Side-chain swaps in an antibody Fv modelled against an actinomycete ferredoxin

The starting design, an antibody Fv, sat against a helical surface of a ferredoxin from Actinomycetes. All structures and changes in binding were computed, and none was checked by measurement.

Target: MTTATTTTLPDTDDCCPVCGEHFSDPHGPGCPNTPAVDDEEDRAQQARLHAQYEQRAARYWVGAERARAEGDTGHAAELEDLAGQCQQWAIEALTASTTD

Starting design: VH: EVQLLESGGGLVQPGGSLRLSCAASGFISNYAADSWVRQAPGKGLEWVSAILIYTGSTYYADSVKGRFTISRDNSKNTLYLQMNSLRAEDTAVYYCVKVGYSPGGSGSLFLESWGRGTTVTVSS VL: QSVLTQPPSVSEAPGQRVTIACSGSSSNSDGDRISWYQQLPGKAPTLLIYYNDKRPSGVSDRFSGSKSGTSASLAISGLQSEDEADYYCAAYDSSWFGWVFGGGTKVTVL

A model of the two together, with the target as the first chain:
């Protein structure tokens, strides 16, 4: 303990020992002391988004089956496209924080 | 990638029954359906059946309707084909297939990942 | 009812280009949904081309697909002995959720 109070500029005690940046500023590129994003909240948001896209995909698959049963092949194909797009968005929601 | 392993093939008499299994492991997401495709000795490929992953709805080639039943066990990632009233023309290698989709495409579905096959011989 | 017609065989010298035609229509008029499968001797089929001309990851750019009207084509450039296989086109039909295959084409490297 032994903080000297200097009120105009932070001294080296207020800076990251690795990258030298002041703790009120972002760390330098690649600094190991960079704080992690809150993984629990981020994963919860991704899980909610994933579930929403999964539900949309399921609804589009049901719609495609209905269109097929009615003989509307063009509409069935359109709904299959939308289902596939939602499936892709569901995957991207799960992988956004680990692949970006 | 996904790995698919078929089992349950064998020799059976006409009119008999057989149940094929396909265990899926590895990366199993990102598919629209599971399917069976068969190939008679020295012949080409013939689509047999599919089951939609999202709805459980089932589809069959006319040649097998009423005799074959496709099903899934989602907890085991396992696909089944129950084959009843077997005929000589059902003799084939049966492949388990994962059906892929093309996002932003025109509703094109394709037979993306194939197992190694299991052989069914129907002979008197 | 769809019928997909392929030549039964094609052959060419190593290093050359070979093409395989796939002609026909589904009951809903679409050679536009063609996929291609390679089956090496004694092996299971593998996906080579989907949606007429798209290659999955890991497939050599020596393989290319195309369409012209109601006809689709697979081309193999720089032909190699490991390309000796049977090649199948297939069409997905959303009206009954199923696939029709062509009869297959045996490629021989001379």
């Amino acid at each position: 303990m032994t903080t000297a109070t200097t009120t105009t500029l932070p001294d080296t005690d207020d800076c990251c020992p690795v990258c030298g940046e002041h703790f009120s500023d972002p760390h330098g590129p690649g600094c190991p002391n960079t704080p992690a994003v809150d993984d629990e909240e981020d994963r919860a948001q991704q899980a909610r988004l994933h579930a929403q896209y999964e539900q949309r995909a399921a609804r589009y698959w049901v719609g495609a089956e209905r269109a097929r049963a009615e003989g509307d092949t063009g509409h069935a194909a359109e709904l299959e496209d939308l289902a596939g797009q939602c499936q892709q968005w569901a995957i991207e929601a799960l992988t956004a924080s680990t692949t970006d | 990638e996904v790995q698919l392993l078929e089992s349950g093939g064998g020799l059976v008499q006409p009119g008999g029954s057989l149940r094929l299994s396909c265990a899926a492991s590895g990366f199993i997401s990102n598919y629209a359906a599971d399917s069976w495709v068969r190939q008679a000795p020295g012949k080409g490929l013939e689509w047999v059946s599919a089951i939609l992953i999202y709805t459980g709805s089932t589809y069959y080639a006319d040649s097998v309707k009423g005799r074959f039943t496709i099903s899934r066990d989602n907890s085991k990632n396992t696909l089944y084909l129950q084959m009843n009233s077997l005929r000589a023309e059902d003799t084939a290698v049966y492949y388990c297939v994962k059906v892929g989709y093309s996002p932003g495409g025109s509703g094109s579905l394709f037979l993306e990942s194939w197992g190694r096959g299991t052989t069914v011989t129907v002979s008197s | 009812q769809s019928v997909l017609t392929q030549p039964p065989s094609v052959s060419e010298a190593p290093g050359q280009r070979v093409t395989i035609a796939c002609s026909g229509s589904s009951s809903n008029s679409d050679g536009d949904r063609i996929s291609w499968y390679q089956q090496l001797p004694g092996k299971a089929p593998t996906l080579l081309i989907y949606y007429n001309d798209k290659r999955p990851s890991g497939v050599s750019d020596r393989f290319s697909g195309s369409k012209s009207g109601t006809s689709a084509s697979l081309a193999i450039s720089g032909l190699q002995s490991e390309d000796e296989a049977d090649y199948y086109c297939a069409a997905y039909d959303s009206s009954w959720f199923g696939w029709v295959f062509g009869g297959g084409t045996k490629v021989t490297v001379l």

Numbering is sequential along each chain, rather than by an antibody scheme. Binder residues are marked VH or VL, and unmarked residues belong to the target.

CDR-H2 lay along the stretch from Glu54 to Arg68, while CDR-H1 reached Gln87 and Ile91. CDR-H3 met Asp81, Gly84, Gln87 and Gln88, and CDR-L3 met Arg68, Thr73 and Glu80. All three VH loops touched Trp61. Each mutant was made from, and compared with, the best design at that point, called the parent.

(1) The first mutant combined VH Y59I, VH S106L and VL S94L. VH Tyr59 had packed and hydrogen-bonded with Arg68, which also bonded to the VL Ser94 backbone; VH Ser106 had grazed Asp81. Following these swaps, predicted binding was greatly reduced, and no reliable pose emerged. Isoleucine cannot replace tyrosine's hydrogen bond, and three aliphatic side chains probably suited these charged surroundings poorly.

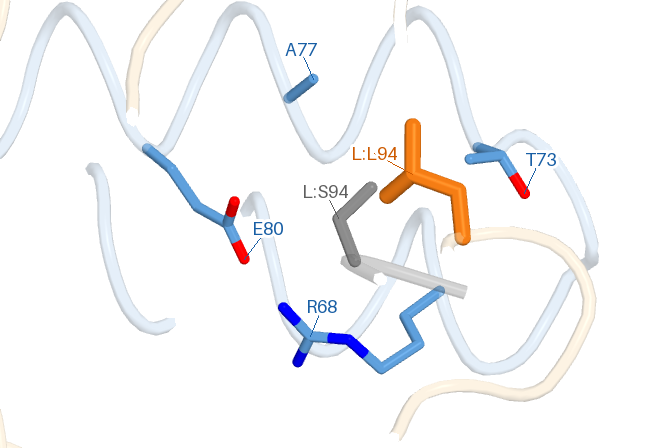
VL S94L overlaid on the parent's pose near Arg68, Thr73, Ala77 and Glu80, with the old side chain gray, the new one orange and target residues blue. These views use one predicted model apiece and draw its polar contacts as dashes; the discussion ignores those that don't recur across predictions.

(2) VH Y59L was paired with VH G107L and VL N28G. Besides VH Tyr59's hold on Arg68, the old residues supplied a backbone hydrogen bond from VH Gly107 to Asp81; VL Asn28 had no lasting contact. Compared with the parent, the mutant was predicted to have far lower affinity. Its placement was uncertain. Arg68 again lost a possible partner, and leucine may have crowded a turn suited to glycine.

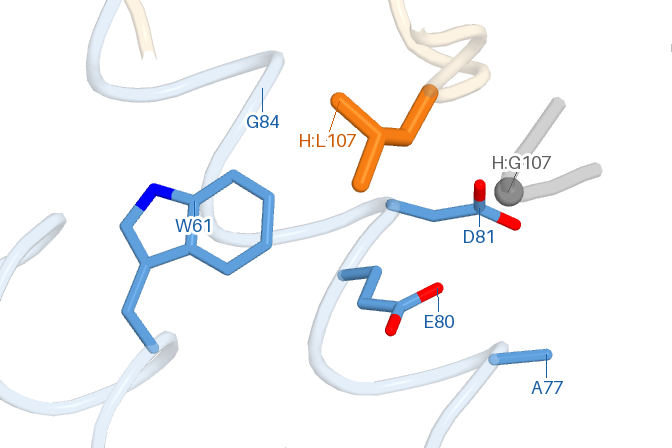
VH G107L with Trp61, Ala77, Glu80, Asp81 and Gly84.

(3) VH A32D, S57A and Y101L altered all three VH loops. VH Ala32 had rested on Trp61, VH Ser57 had hydrogen-bonded to Glu65, and VH Tyr101 had covered Gly84 and Gln87. Predicted affinity fell steeply, leaving no dependable pose. A charge beside the indole, a missing hydroxyl and the loss of a flat ring could each have contributed.

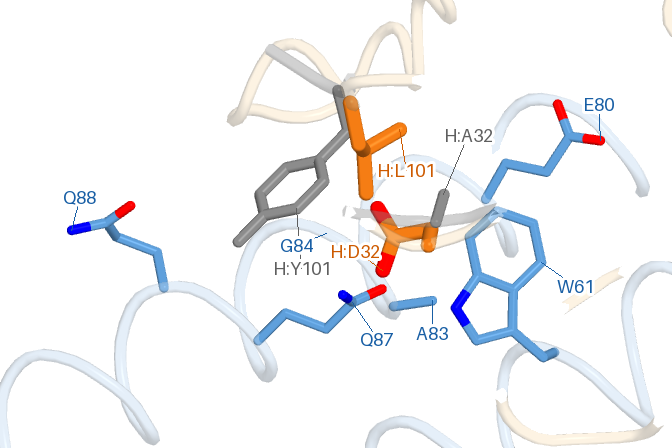
VH Y101L and A32D overlaid on the parent's pose near Trp61, Gly84 and Gln87.

(4) This mutant carried VH S29A, VH Y54F and VL F97Y. VH Tyr54 had hydrogen-bonded to Glu54 and packed against it, Ala57, Ala58, Trp61 and Gln87. VL Phe97 had lain against Arg68, while VH Ser29 made no regular contact. The modelled interface was likely much worse than the parent's, and its geometry was unresolved. Removing the hydroxyl that reached Glu54 was a plausible cause, though this swap was not isolated.

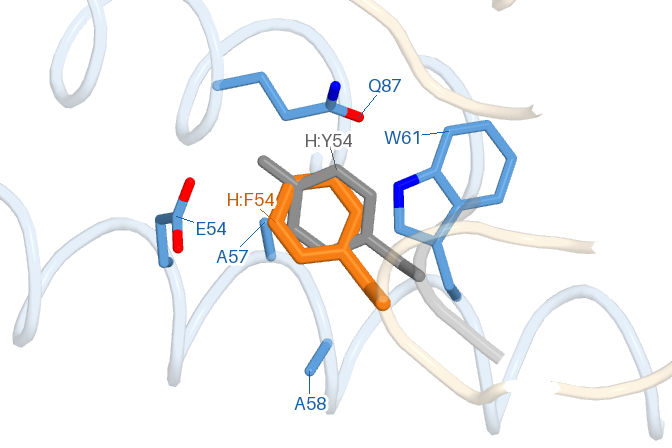
VH Y54F with Glu54, Ala57, Ala58, Trp61 and Gln87.

(5) VL F97Y alone added a hydroxyl to the ring resting on Arg68. Following this swap, the complex was predicted to be less stable. VL Tyr97 packed against Glu65 and Arg68 and hydrogen-bonded to Glu80, while VH Tyr59 traded its bond with Arg68 for one with Glu65. The new bonds apparently did not repay that rearrangement. The loss was smaller than in mutant 4, suggesting that the VH swaps there had added to it.

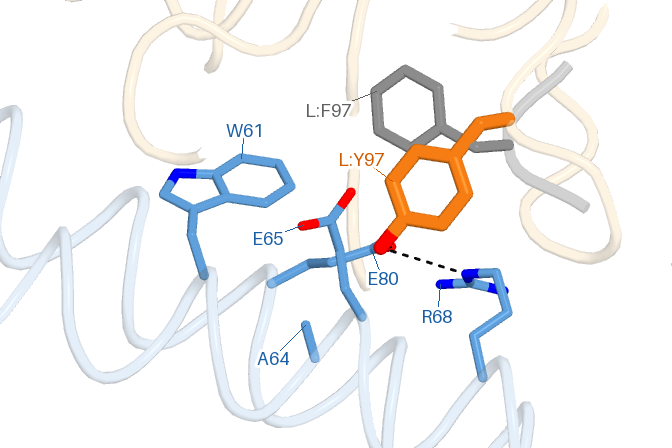
VL F97Y with Trp61, Glu65, Arg68 and Glu80.

(6) VH L52W, VH Y59V and VL F97V replaced a leucine lying against Trp61 and Glu65 and both rings flanking Arg68. For binding the target, the combination was predicted to be highly detrimental. The Fv found no convincing position. Valines probably left the arginine's flat guanidinium group uncovered, and tryptophan may have been too bulky beside Trp61.

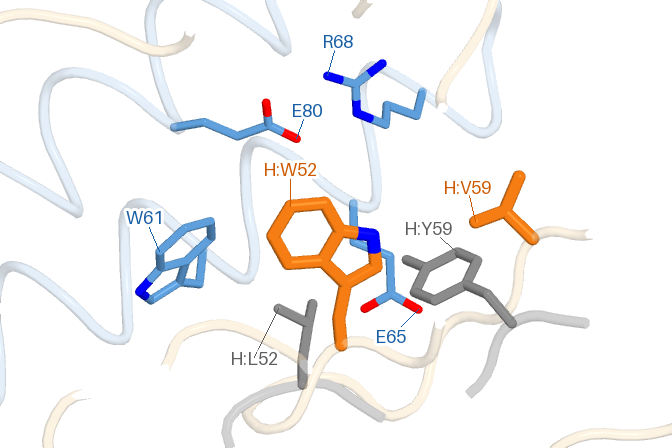
VH L52W and Y59V with Trp61, Glu65, Arg68 and Glu80.

(7) VH Y31N came with VH G104Y and G105H. The VH Tyr31 backbone had hydrogen-bonded to Gln87, and the two glycines had brushed Gln85 and Asp81, respectively. Following these swaps, predicted binding was reduced, with no trustworthy pose. Glycine permits backbone angles that larger residues resist, so the two rings may have distorted CDR-H3, although the CDR-H1 swap could also have mattered.

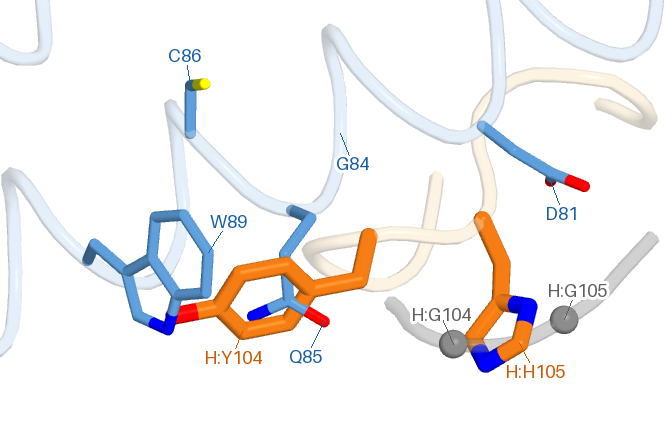
VH G104Y and G105H overlaid on the parent's pose near Asp81, Gln85 and Trp89.

(8) VL Y92S shortened a residue that had both packed against Glu80 and hydrogen-bonded to it. Relative to the parent, this single swap was predicted to lower affinity sharply. No settled pose remained. Serine retains a hydroxyl, but presumably could neither carry it out to the carboxylate nor replace the ring's packing.

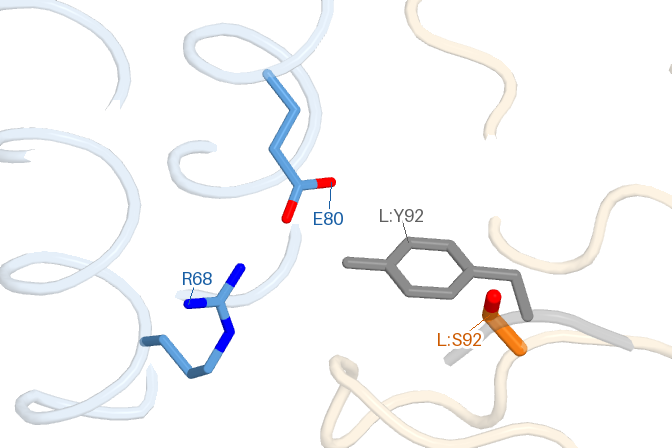
VL Y92S overlaid on the parent's pose near Arg68 and Glu80.

(9) VH Y54N, VH L109A and VL N28M were made together. VH Tyr54 had spanned the patch from Glu54 to Gln87, VH Leu109 had leaned on Trp61, and VL Asn28 had no persistent partner. Predicted affinity dropped a long way, and the binding mode was undefined. Asparagine can hydrogen-bond but was probably too short to fill the tyrosine's place; the swaps' separate effects were unknown.

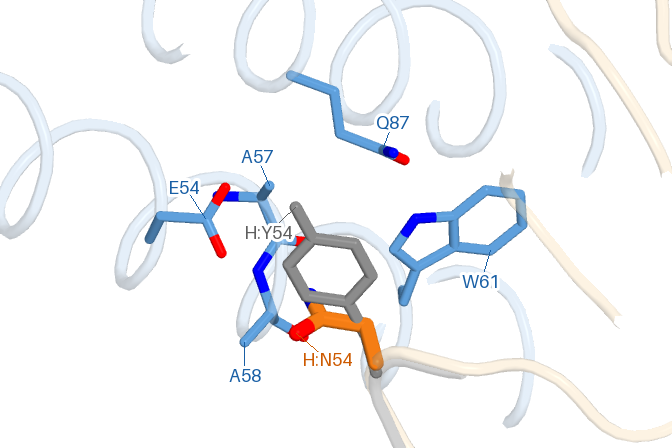
VH Y54N overlaid on the parent's pose near Glu54, Ala57, Ala58, Trp61 and Gln87.

(10) VH S57D replaced the serine that had hydrogen-bonded to Glu65. The computed interface was likely far poorer than the parent's, and the Fv could not be placed with confidence. Aspartate probably removed a hydrogen-bond donor while setting one negative charge against another.

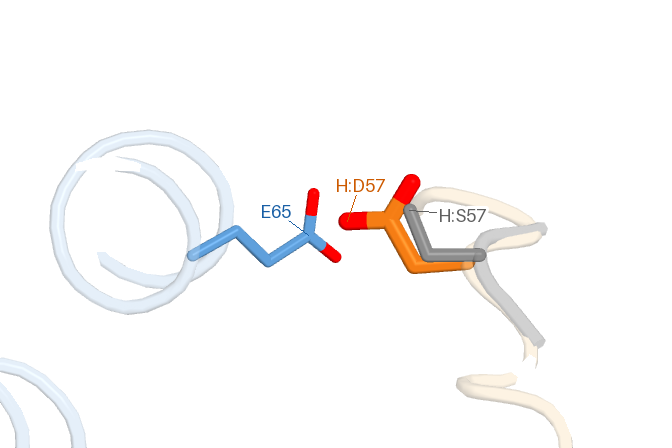
VH S57D overlaid on the parent's pose near Glu65.

(11) This mutant combined VH N30K, VH L52N and VL D93E. VH Asn30 had packed against Ile91 and VH Leu52 against Trp61 and Glu65; VL Asp93 had no sustained contact. Following these swaps, the complex was predicted to be more stable, and the mutant became the parent. VH Lys30 skimmed His50 and Leu94, VH Asn52 kept the Trp61 contact, and VL Glu93 stayed free. VH Tyr59 added a bond to Glu65 while retaining Arg68, VL Phe97 reached Trp61, and VL Ser95 left Thr73. A polar residue near Glu65 may have helped, but no single swap could be credited.

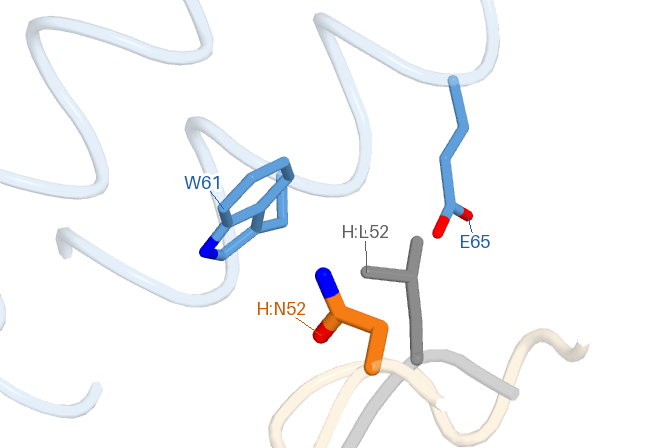
VH L52N with Trp61 and Glu65.

(12) VL D32K reversed the charge of a CDR-L1 residue with no steady target contact. As far as binding went, it was predicted to be strongly detrimental. The lysine found no partner either, so contacts did not explain the result. Adding positive charge against an acidic target was evidently no guarantee of a gain.

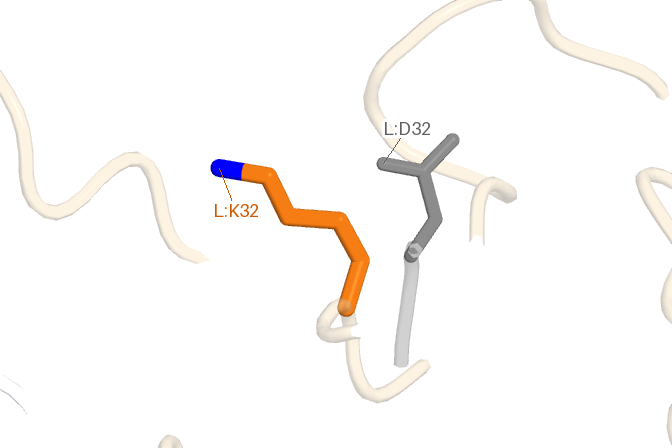
Close-up of VL D32K, with no target residue near enough to draw.

(13) VL D32K was next combined with VL S29I and G98I, all at positions lacking regular target contact. Following these swaps, predicted binding was reduced, though less than with VL D32K alone. None of the new side chains engaged the target. VH Pro103 gained packing on Gly84 and Gln85, but VH Asn52 left Trp61, and the bonds from VH Tyr59 to Arg68 and VL Tyr92 to Glu80 disappeared. This suggested an indirect shift of the loops.

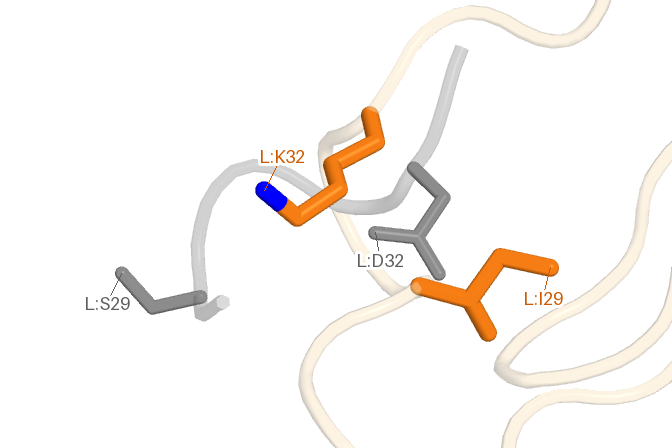
VL S29I and D32K, with the parent overlaid on the new pose and no target residue near enough to draw.

(14) VH L109G removed a side chain that, in the current parent, only grazed Trp61 and Glu80. Compared with that parent, it was predicted to enhance affinity, and it was carried forward. The glycine made no lasting contact, but VH Lys30 formed a salt bridge with Glu54 and VH Pro103 packed against Trp89. Extra room or flexibility in CDR-H3 may have let the Fv settle more favorably. Any similar effect of alanine in mutant 9 could have been masked by its companion swaps.

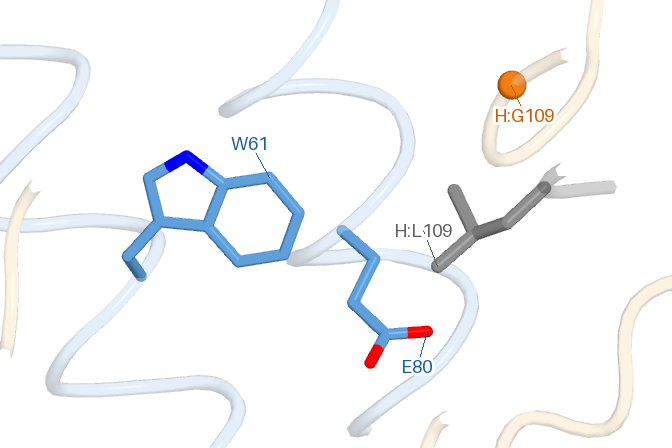
VH L109G with Trp61 and Glu80.

(15) VH Y54M, VH S57Y and VL R33K changed the tyrosine bonded to Glu54, the serine bonded to Glu65 and an arginine salt-bridged to Asp81. Predicted affinity went down markedly, and no credible pose was obtained. Methionine lacks both ring and hydroxyl, tyrosine may have overfilled the serine's space, and lysine offers fewer hydrogen bonds than arginine. Any of these could have been responsible.

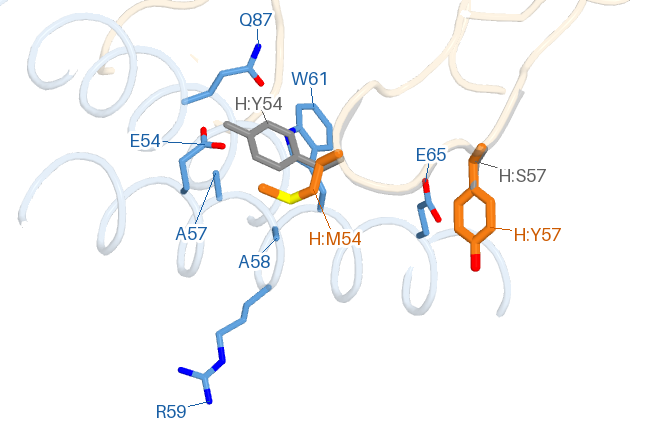
VH Y54M and S57Y overlaid on the parent's pose near Glu54, Trp61, Glu65 and Gln87.

(16) VH F27T replaced a CDR-H1 phenylalanine that made no consistent target contact. The modelled interface was likely much worse than the parent's. VH Thr27 brushed Leu94 and VH Lys30 packed against it, but VH Tyr59 lost its bond to Arg68, and VH Pro103 left Gln88 and Trp89. Phenylalanine here commonly supports CDR-H1 from within, so its removal may have shifted the whole binding surface.

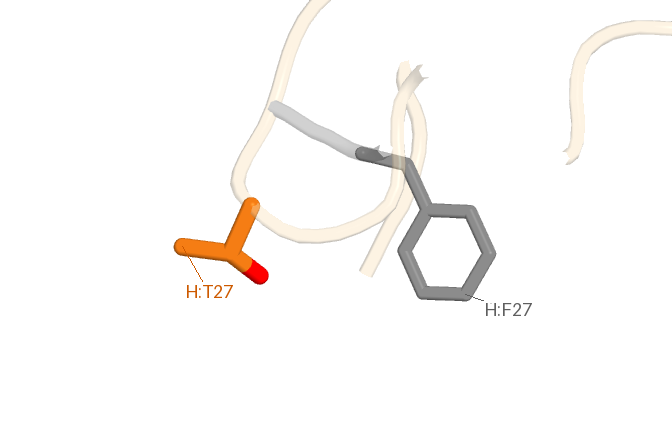
VH F27T, with the parent overlaid on the new pose and no target residue near enough to draw.

The best design was mutant 14, which carried VH N30K, L52N and L109G and VL D93E. It had a confidently modelled interface and was predicted to bind far better than the starting design.

Final design: VH: EVQLLESGGGLVQPGGSLRLSCAASGFISKYAADSWVRQAPGKGLEWVSAINIYTGSTYYADSVKGRFTISRDNSKNTLYLQMNSLRAEDTAVYYCVKVGYSPGGSGSGFLESWGRGTTVTVSS VL: QSVLTQPPSVSEAPGQRVTIACSGSSSNSDGDRISWYQQLPGKAPTLLIYYNDKRPSGVSDRFSGSKSGTSASLAISGLQSEDEADYYCAAYESSWFGWVFGGGTKVTVL

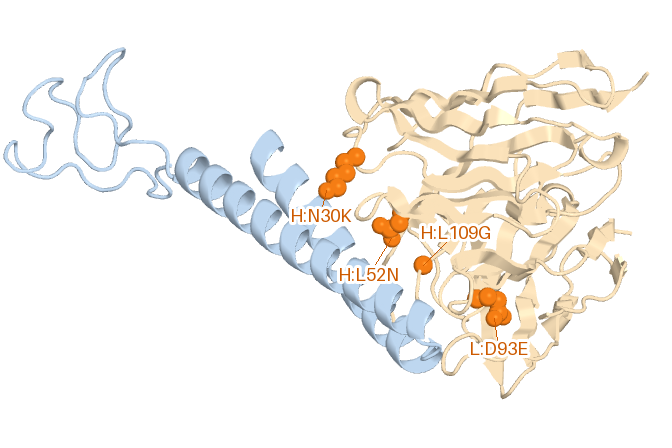
The final complex, with the target pale blue, the binder pale orange and side chains differing from the start shown as orange spheres.

Overall, the predictions favored aromatic packing around Trp61, bordered by donors and positive charges matched to particular carboxylates. Single swaps supported keeping a small neutral donor, VH Ser57, at Glu65, a long-reaching VL Tyr92 at Glu80, and phenylalanine rather than tyrosine at VL 97 beside Arg68. Combined swaps were consistent with keeping VH Tyr54 over Ala57 and Ala58, VH Tyr101 over Gly84, and VH Tyr59, whose bond to Arg68 was lost in several mutants with weaker predicted binding. In the final model, VH Lys30 and VL Arg33 paired with Glu54 and Asp81, VH Tyr31 bonded to His50 and Glu54 while covering Ile91 and Leu94, and VH Pro103 rested on Gln88 and Trp89.

The predictions also favored glycine at VH 109, with VH Asn52 beside Trp61. They disfavored an acid facing Glu65, shrinking the contacting tyrosines and, less certainly, enlarging the CDR-H3 glycines. They argued as well for keeping VH Phe27 and VL Asp32, which mattered despite making no steady contact with the target.